Nanobody recognition of Si:dkey-238d18.9

This site on Si:dkey-238d18.9, a protein from Percomorphaceae, asks a binder to cover aromatic and aliphatic side chains while satisfying the polar groups of a loop that runs among them. Burying nonpolar surface generally helps binding, but burying a polar group without a hydrogen-bond partner carries a cost.

Target sequence: PFRFSALTRSCVVIPCSFQYGGEMVLTRGIWSKKSGGVVYHNGQSYVLDHFKGRTRLLGDLHEGNCSLEIDDIKPFDNGPFCFSAEREHEKYRFNNSCVFIIMKSPDKPVMTQVPTEVDAGSTLSVSCSVTHTCPSHPPEFSWSVPNLTSEVTHTLTTRGTWETTSTITFMVAGGDGVKSLTCTAIFWRDKQQASTVTLNVK

Starting nanobody: QVQLVESGGGLVRTGGSLRLSCAASGSTLIFYNVKWYRQAPGLQREWIATIFVMVGTNYASSVEGRFTGSRENEETVYLYLNNLEPEDTAVYYCEVTHLILRESYWGQGTQVTVSS

Here is the predicted structure of the unmutated complex.
């Protein structure tokens, strides 16, 4: 459980949880590079300059959630990153592994296969899916045909990434010949990928 | 859609050991807190362990020192049951809760039977 993919310039979430309360009373949580240097702290003055403003805890430490979001992912954010806590003026390092981040570029969207021929006036549903790493800023979609109804869903994949899917349903307009249907995924911080399928309208 | 499967139960003599597994199909467990529960016939379901993400494991007093939770890979969480007694006979369940999405799922359970 040591490696997480991250889309460059997007964000990534590192999951982390611990027992809070009872005999364990923590005053604050800290994320740092294994080599030294603070990546997350509630006091910004402690945080390395190139991480200031880019890290936040997603959960509440009082609920035992130490999950970290790193935004605007840079090539040097590969880790390893480790969580520690302070208790009664002492740092308390939990006995666990640190994590690495693997930088990736976004893939092109995967579109559902459409019939090679469609009748004008018929209703067609098409889905367009991308994998990403930033659930707080999921991709937005732009379709080459106007529509009034678009459904967007989000699911976690087996590799610890998210899949966001946009589905449109529209009535095929009249007209002869081959038409193109393009789905453009617009990732956090405006990176884009697109895929196209063709329709033969009768 | 996460489907949980517990496995590793069975029949064992007093003093014996078993290893239970909680595995997810369609997802990893790296984003999930994993809790183990058991339910003996005619009794209420009892929490026995929580295996946290990255940091530690907590145990109910009834099993502390005998049971050990472990994350040995990203897909499976284990519960090692040692020095089993007939009172440990129960159906053992795992419940996983996603740290970010807050969604929970239960497995169907695996039977552990400890004979005298």
């Amino acid at each position: 459980p040591f490696r997480f993919s991250a889309l460059t310039r997007s964000c990534v979430v590192i999951p982390c949880s611990f027992q809070y309360g009872g005999e364990m009373v923590l005053t604050r949580g800290i994320w740092s590079k294994k080599s030294g240097g603070v990546v997350y702290h509630n006091g910004q003055s402690y945080v390395l300059d190139h991480f200031k403003g880019r890290t936040r805890l997603l959960g509440d430490l009082h609920e035992g959630n130490c999950s970290l979001e790193i935004d605007d992912i840079k090539p040097f954010d590969n880790g390893p990153f480790c969580f520690s806590a302070e208790r009664e003026h002492e740092k308390y390092r939990f006995n666990n592994s640190c994590v690495f981040i693997i930088m990736k570029s976004p893939d092109k969207p995967v579109m559902t296969q459409v019939p090679t021929e469609v009748d004008a006036g018929s209703t067609l549903s098409v889905s367009c899916s991308v994998t990403h790493t930033c659930p707080s800023h999921p991709p937005e979609f732009s379709w080459s045909v106007p529509n009034l109804t678009s459904e967007v869903t989000h699911t976690l994949t087996t590799r610890g990434t998210w899949e966001t899917t946009s589905t449109i349903t529209f009535m095929v307009a009249g007209g002869d010949g081959v038409k193109s249907l393009t789905c453009t995924a617009i990732f956090w911080r405006d990176k884009q990928q697109a895929s196209t399928v063709t329709l033969n309208v009768k | 859609q996460v489907q949980l499967v517990e496995s590793g139960g069975g029949l064992v003599r007093t003093g014996g050991s078993l290893r239970l597994s909680c595995a997810a199909s369609g997802s990893t467990l790296i984003f999930y807190n994993v809790k183990w529960y058991r339910q003996a016939p005619g009794l209420q379901r009892e929490w026995i362990a929580t295996i946290f993400v990255m940091v530690g494991t907590n145990y109910a007093s009834s099993v502390e020192g005998r049971f050990t939770g472990s994350r040995e890979n990203e897909e499976t969480v284990y519960l090692y049951l040692n020095n089993l007694e007939p009172e440990d006979t129960a159906v053992y369940y795992c419940e996983v809760t996603h740290l970010i999405l807050r969604e929970s799922y239960w497995g169907q359970g695996t039977q552990v039977t400890v004979s005298s």

Numbering is sequential along each chain and follows no antibody scheme. All structures and binding effects here are computed estimates that experiments would have to confirm. Each mutant is made from, and compared with, the baseline, the best design so far.

At the start, the binder's CDR2 lies along target Pro15 to Gln19. CDR1 meets target Phe4, Val13 and the Thr158 region, while CDR3 reaches target Glu63 and Asn65.

Here is the predicted call for alanine in place of Phe31, isoleucine in place of Met54 and leucine in place of Ile100: binding is down. Alanine keeps target Pro15 but gives up Phe4, Val13 and Gly160, while isoleucine trades target Trp31 and Ser97 for Phe2. Leucine still meets target Val13. Lost nonpolar burial is a plausible cause.

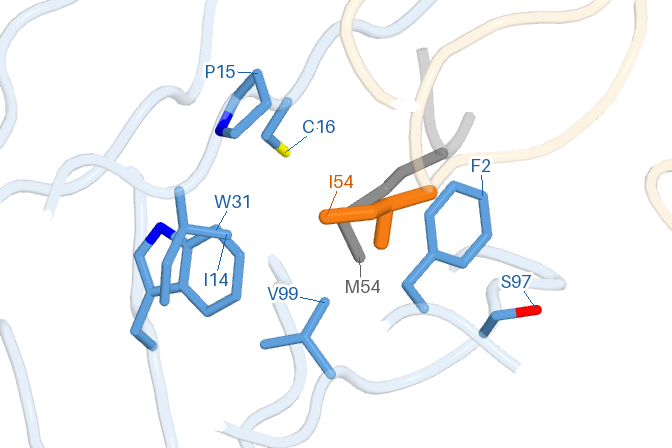
Isoleucine (orange) in place of Met54 (gray), with target residues including Phe2, Cys16, Trp31 and Val99 in blue. Only one of the repeated predictions is pictured each time, with dashes for its possible hydrogen bonds; the text follows the consensus of the predictions, so the two can differ.

The binder bearing tryptophan in place of Val53, serine in place of Asn58 and glutamate in place of His98 is predicted to stick far worse than the baseline. Tryptophan reaches target Phe2 and Phe4, but the binder's Met54 loses target Trp31 and Val99, suggesting that the large ring displaces its neighbor. Serine also drops the hydrogen bond to target Gln19.

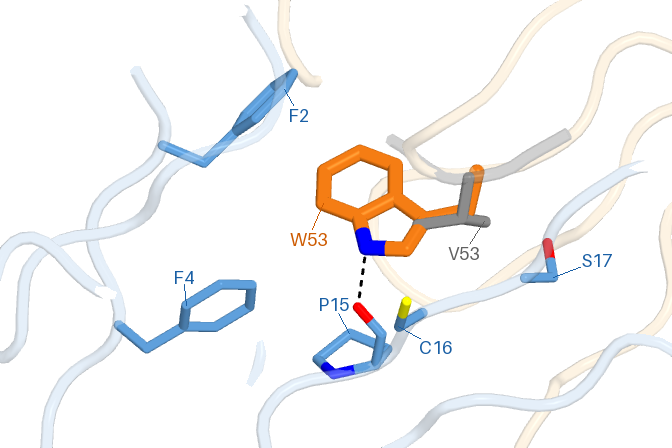
Tryptophan in place of Val53, near target Phe2, Phe4 and Pro15 to Ser17.

Applied to the baseline, glycine in place of both Ile30 and Val55 disfavors modelled binding. Packing against target Phe4, Phe18 and Phe94 is lost at these positions, as is the bond between the backbones of binder Val53 and target Ser17. Glycine probably leaves gaps and loosens the loops.

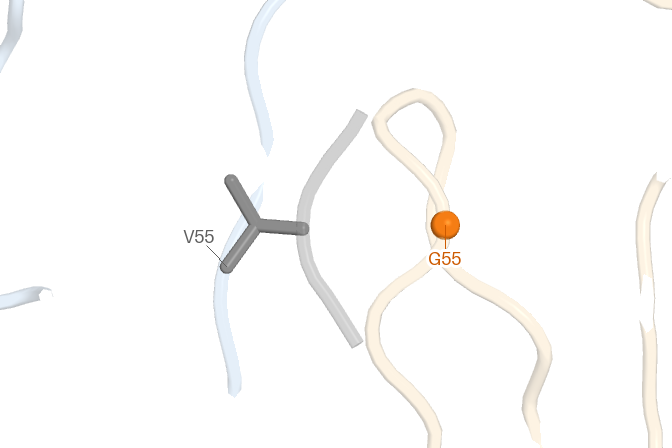
Glycine in place of Val55, with the old binder laid onto the new pose and no target residue close enough to draw.

For isoleucine in place of both Tyr32 and Asn58, with tyrosine in place of Met54, predicted binding is much lower. The mutant cannot be placed reliably on the target, so its contacts are unknown. A rigid ring may fit poorly where flexible methionine lies among target Cys16, Trp31, Ser97 and Val99.

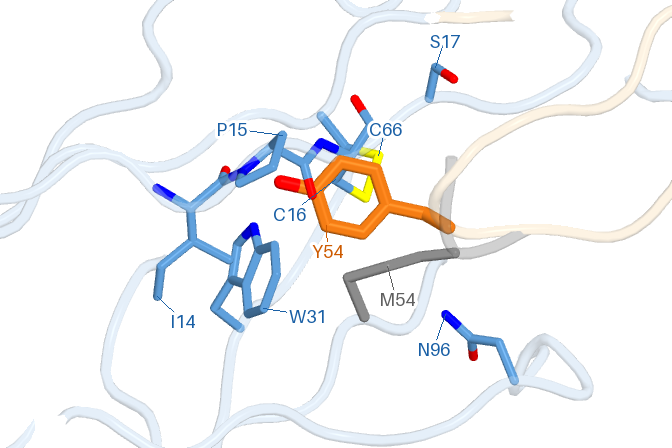
Tyrosine in place of Met54, overlaid on the earlier pose near target Cys16 and Trp31.

The computed call for glutamate in place of Ile30, glutamine in place of Val53 and valine in place of Leu101 is that binding is down. Glutamine loses target Pro15 and the backbone pairing with Ser17. Glutamate sets a charge against target Phe4, probably a poor match, although valine settles against target Trp162.

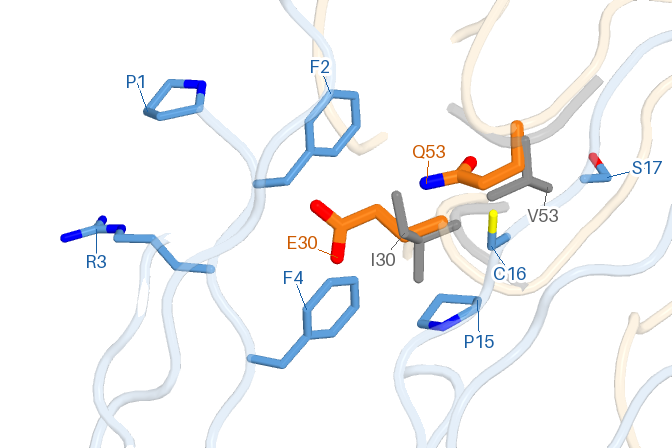
Glutamine in place of Val53 and glutamate in place of Ile30, near target Phe4, Pro15 and Ser17.

With tyrosine in place of Phe31 and valine in place of Phe52, the binder is expected to stick far worse than the baseline. No dependable complex emerges to explain this. Valine may be too small to cover target Ser17 to Gln19, and tyrosine brings a hydroxyl to the nonpolar patch at target Phe4, Val13 and Pro15.

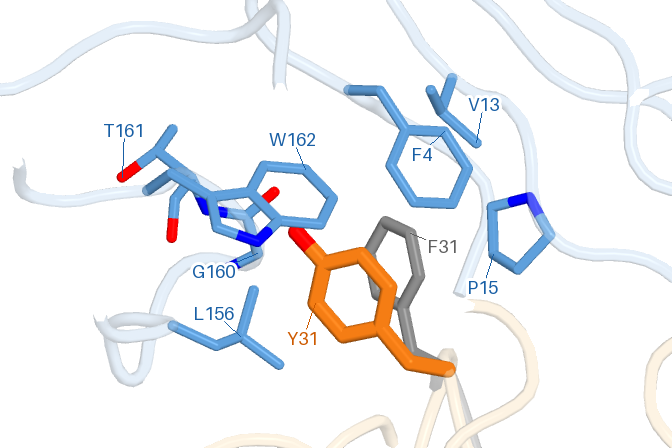
Tyrosine in place of Phe31, overlaid on the earlier pose near target Phe4, Val13 and Pro15.

Putting phenylalanine in place of Leu99 and histidine in place of Arg102 strongly disfavors predicted binding. The phenyl ring still covers target Pro15 to Ser17, but the backbone hydrogen bond to target Asn65 disappears. Histidine, shorter and mostly neutral, loses the salt bridge to target Glu63. CDR3 may depend on these polar anchors.

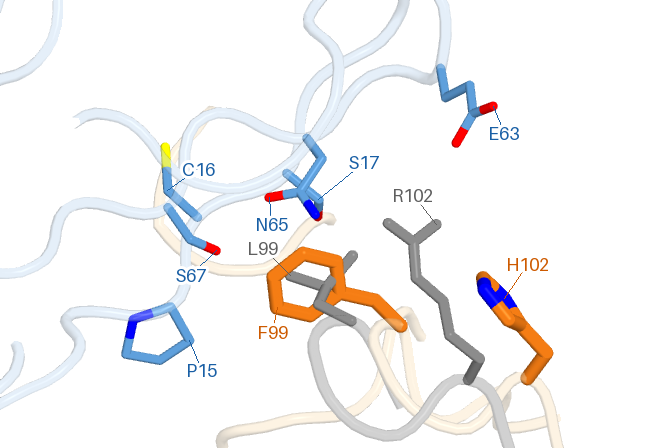
Phenylalanine in place of Leu99 and histidine in place of Arg102, near target Pro15, Glu63 and Asn65.

For tyrosine in place of Gly26 and leucine in place of Tyr32, computed binding is lower. Both CDR1 positions lie at the rim. The new tyrosine only grazes target Leu156 to Thr158, and leucine gives up a faint contact with target Leu156. Such small changes do not explain the decline.

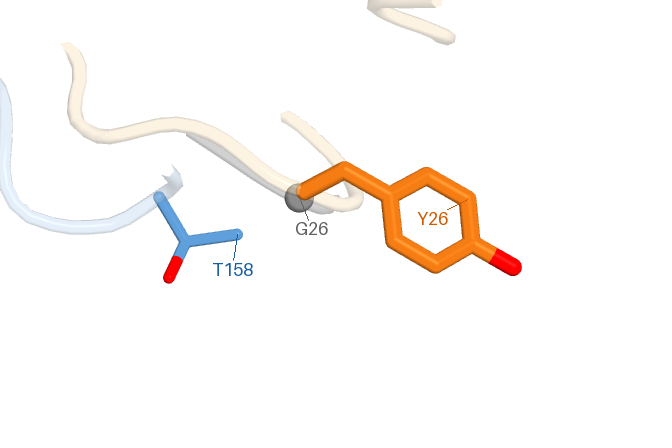
Tyrosine in place of Gly26, beside target Thr158.

Here is the predicted call for proline in place of Gly26 and leucine in place of Met54: binding is up. Leucine keeps target Cys16, Ser97 and Val99 and exchanges Trp31 for Phe2. Proline makes no lasting contact, while the binder's framework Glu74 meets target Arg159. Leucine may fill the nonpolar pocket with less flexibility to lose, though the mutations are not separated. Both enter the baseline.

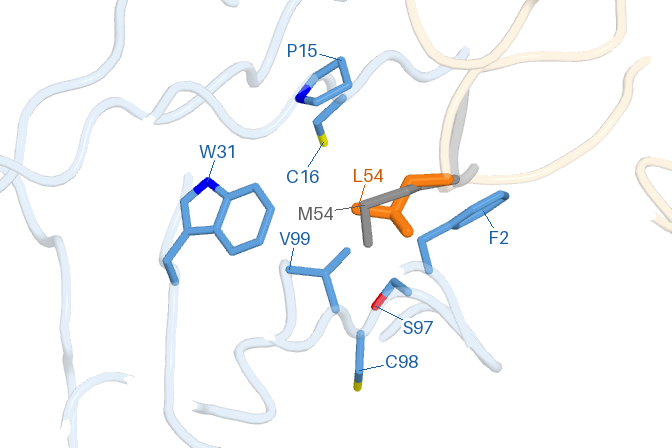
Leucine in place of Met54, among target Phe2, Cys16, Trp31, Ser97 and Val99.

The binder bearing leucine in place of Ile30, isoleucine in place of Leu54 and lysine in place of Asn58 is modelled to stick about as well as the baseline. Leucine adds target Arg159, isoleucine loses target Ser97, and lysine rests on target Gln19 without the hydrogen bond. Small gains and losses may cancel, and the baseline stays.

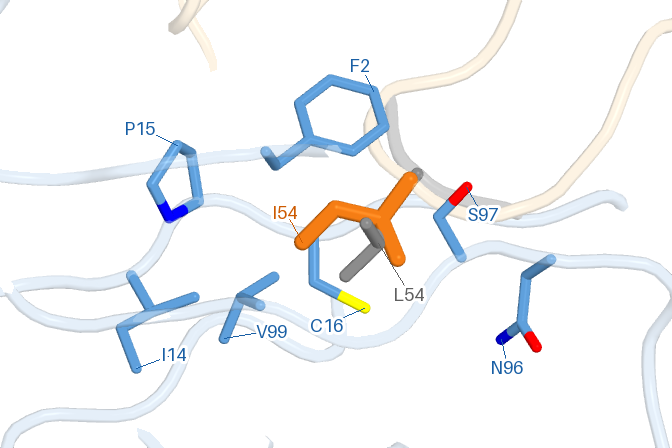
Isoleucine in place of Leu54, among target Phe2, Cys16, Ser97 and Val99.

Applied to the baseline, isoleucine in place of both Val53 and Leu54 disfavors computed binding. Position 53 keeps its contacts, position 54 again loses target Ser97, and CDR1 contacts shift around target Thr158. Since the preceding mutant tolerates Ile54, extra bulk at 53 is a suspect, though the contacts give no clear answer.

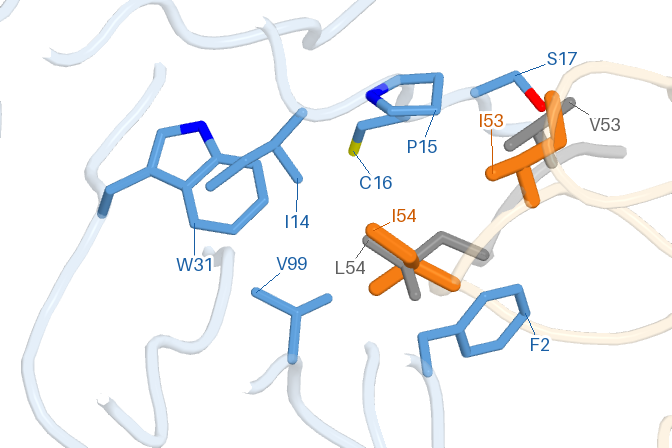
Isoleucine in place of Leu54 and Val53, near target Phe2, Pro15, Cys16 and Val99.

For leucine in place of Ile30, tyrosine in place of Phe31 and isoleucine in place of Asn33, expected binding is lower. Leucine keeps target Phe2 and Phe4. Tyrosine hydrogen-bonds to the backbone of target Val13 but loses packing there and at Leu156. Isoleucine cannot keep the hydrogen bond to target Ser17, and binder Leu99 loses its bond to target Asn65. The new bond apparently fails to compensate.

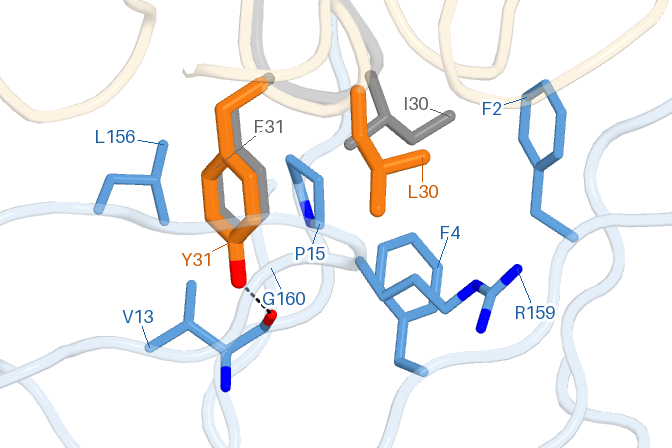
Tyrosine in place of Phe31 and leucine in place of Ile30, near target Phe2, Phe4 and Val13.

The modelled call for isoleucine in place of Phe52, methionine in place of Leu54 and histidine in place of Arg102 is that binding is sharply down. The bound arrangement is too uncertain to read. Removing both the ring over target Ser17 to Gln19 and the charge facing target Glu63 could account for it.

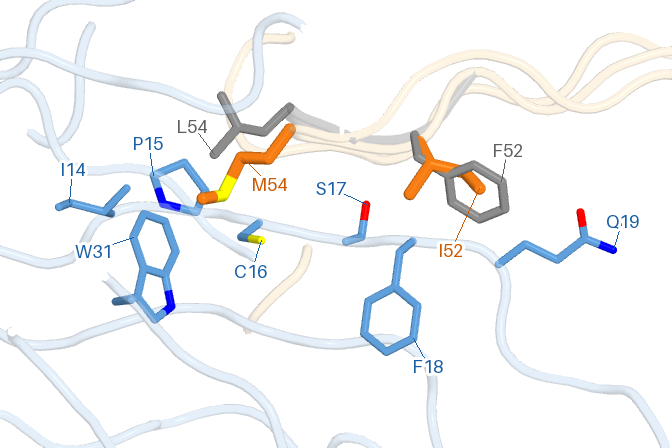
Methionine in place of Leu54 and isoleucine in place of Phe52, overlaid on the earlier pose near target Cys16 to Gln19.

With glycine in place of Pro26 and asparagine in place of His98, the binder is predicted to stick better than the baseline. Glycine brushes target Leu156 and Thr158, and asparagine, like histidine, only skims target Leu156, so the contacts leave the gain unexplained. Both mutations carry forward, and the baseline now differs from the start only by Leu54 and Asn98.

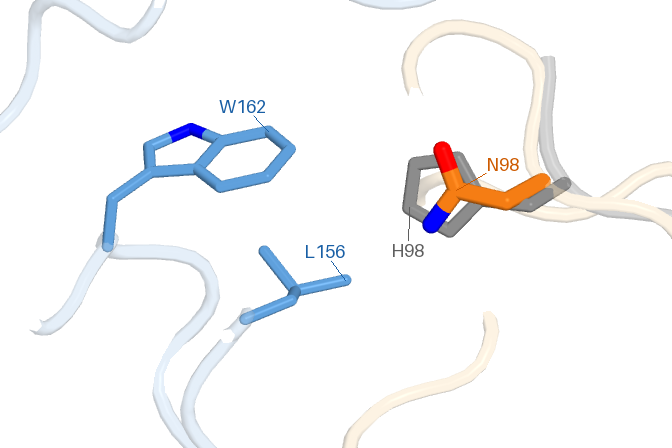
Asparagine in place of His98, near target Leu156 and Trp162.

Putting lysine in place of Ser27 and phenylalanine in place of both Val53 and Val55 strongly disfavors modelled binding. Lysine stays peripheral. The ring at 53 trades target Cys16 for Phe2 and Phe4, while that at 55 adds target Cys16, Ser17, Cys66 and Phe83. The wider contact may reflect crowding of CDR2 more than a good fit.

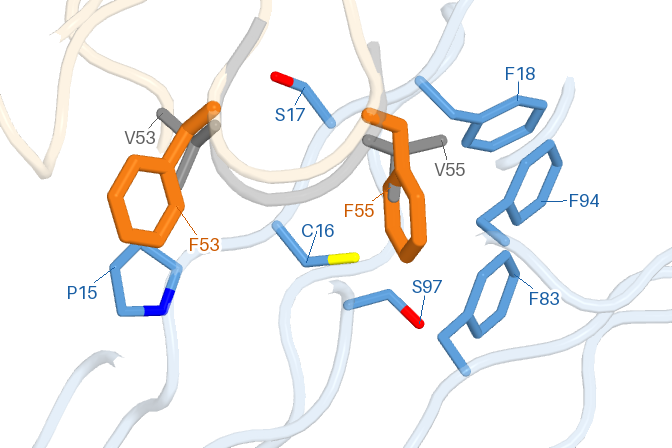
Phenylalanine in place of Val55 and Val53, near target Pro15, Phe18, Phe83 and Phe94.

For alanine in place of Thr28, aspartate in place of Asn33 and tyrosine in place of Phe52, predicted binding is higher. Alanine's backbone hydrogen-bonds to that of target Thr157, perhaps because a smaller side chain allows a closer approach. Aspartate keeps the bond to target Ser17, and tyrosine preserves the aromatic cover of Ser17 to Gln19. Binder Glu74 gains target Phe2, while binder Asn58 loses its bond to target Gln19. All three mutations join the baseline, with their individual shares unknown.

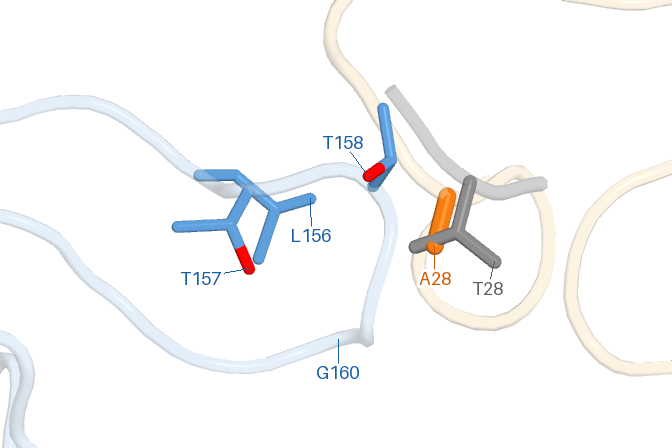
Alanine in place of Thr28, beside target Leu156, Thr157, Thr158 and Gly160.

Here is the computed call for leucine in place of Phe31, asparagine in place of Asp33 and isoleucine in place of Val53: binding is down. Positions 33 and 53 hold their contacts, but leucine retains only target Gly160, losing Phe4, Pro15, Leu156 and Trp162. Hydrogen bonds to target Thr157 and Asn65 also go, suggesting that the ring helps seat the binder's loops.

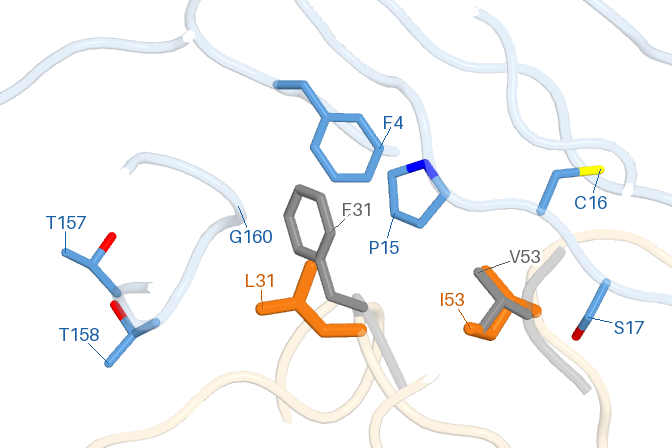
Leucine in place of Phe31 and isoleucine in place of Val53, near target Phe4, Pro15 and Gly160.

The binder bearing alanine in place of Phe31, phenylalanine in place of Tyr52 and leucine in place of Ile100 is expected to stick far worse than the baseline. Alanine reaches only target Pro15, leucine loses target Val13, and the backbone bond to target Thr157 breaks. Position 52 packs as before, so an underfilled nonpolar patch is the likelier explanation.

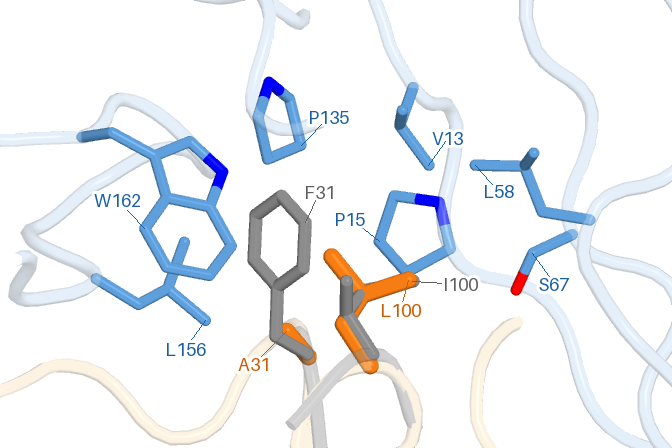
Alanine in place of Phe31 and leucine in place of Ile100, near target Val13, Pro15 and Trp162.

The best design combines Ala28, Asp33, Tyr52, Leu54 and Asn98. It has a confidently modelled interface and is predicted to bind far better than the start.

Its sequence: QVQLVESGGGLVRTGGSLRLSCAASGSALIFYDVKWYRQAPGLQREWIATIYVLVGTNYASSVEGRFTGSRENEETVYLYLNNLEPEDTAVYYCEVTNLILRESYWGQGTQVTVSS

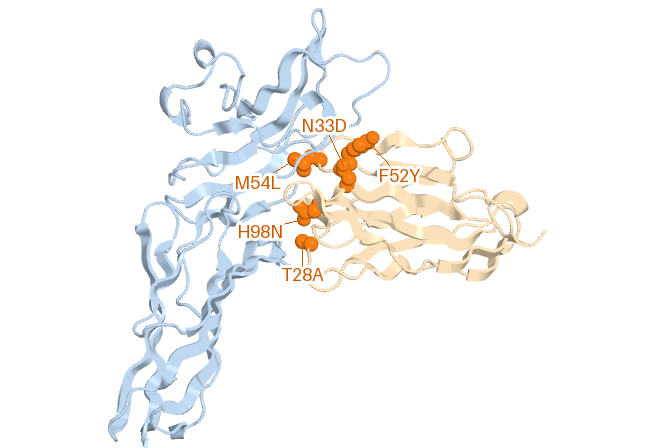
The whole final complex, with the target pale blue, the binder pale orange and side chains that differ from the start as orange spheres.

The predictions favor a binder that fits closely around target Pro15 to Gln19. In CDR2 this means an aromatic ring at 52, a compact valine at 53 whose backbone pairs with target Ser17, leucine at 54 against target Phe2, Cys16 and Val99, and valine at 55 against target Phe18 and Phe94. In CDR1 they favor a small residue at 28, an aliphatic one at 30, phenylalanine at 31 spanning target Phe4, Pro15 and Trp162, and a hydrogen-bond partner for target Ser17 at 33. CDR3 contributes aliphatic packing at 99 to 101 and arginine at 102 opposite target Glu63.

The predictions argue against shrinking or hydroxylating the side chain at 31, removing the ring at 52, enlarging 53, placing aromatic rings at 53 to 55, and giving up the charge at 102. Because every mutant combines mutations, these preferences are inferences, best supported where they recur, as at binder positions 31 and 53.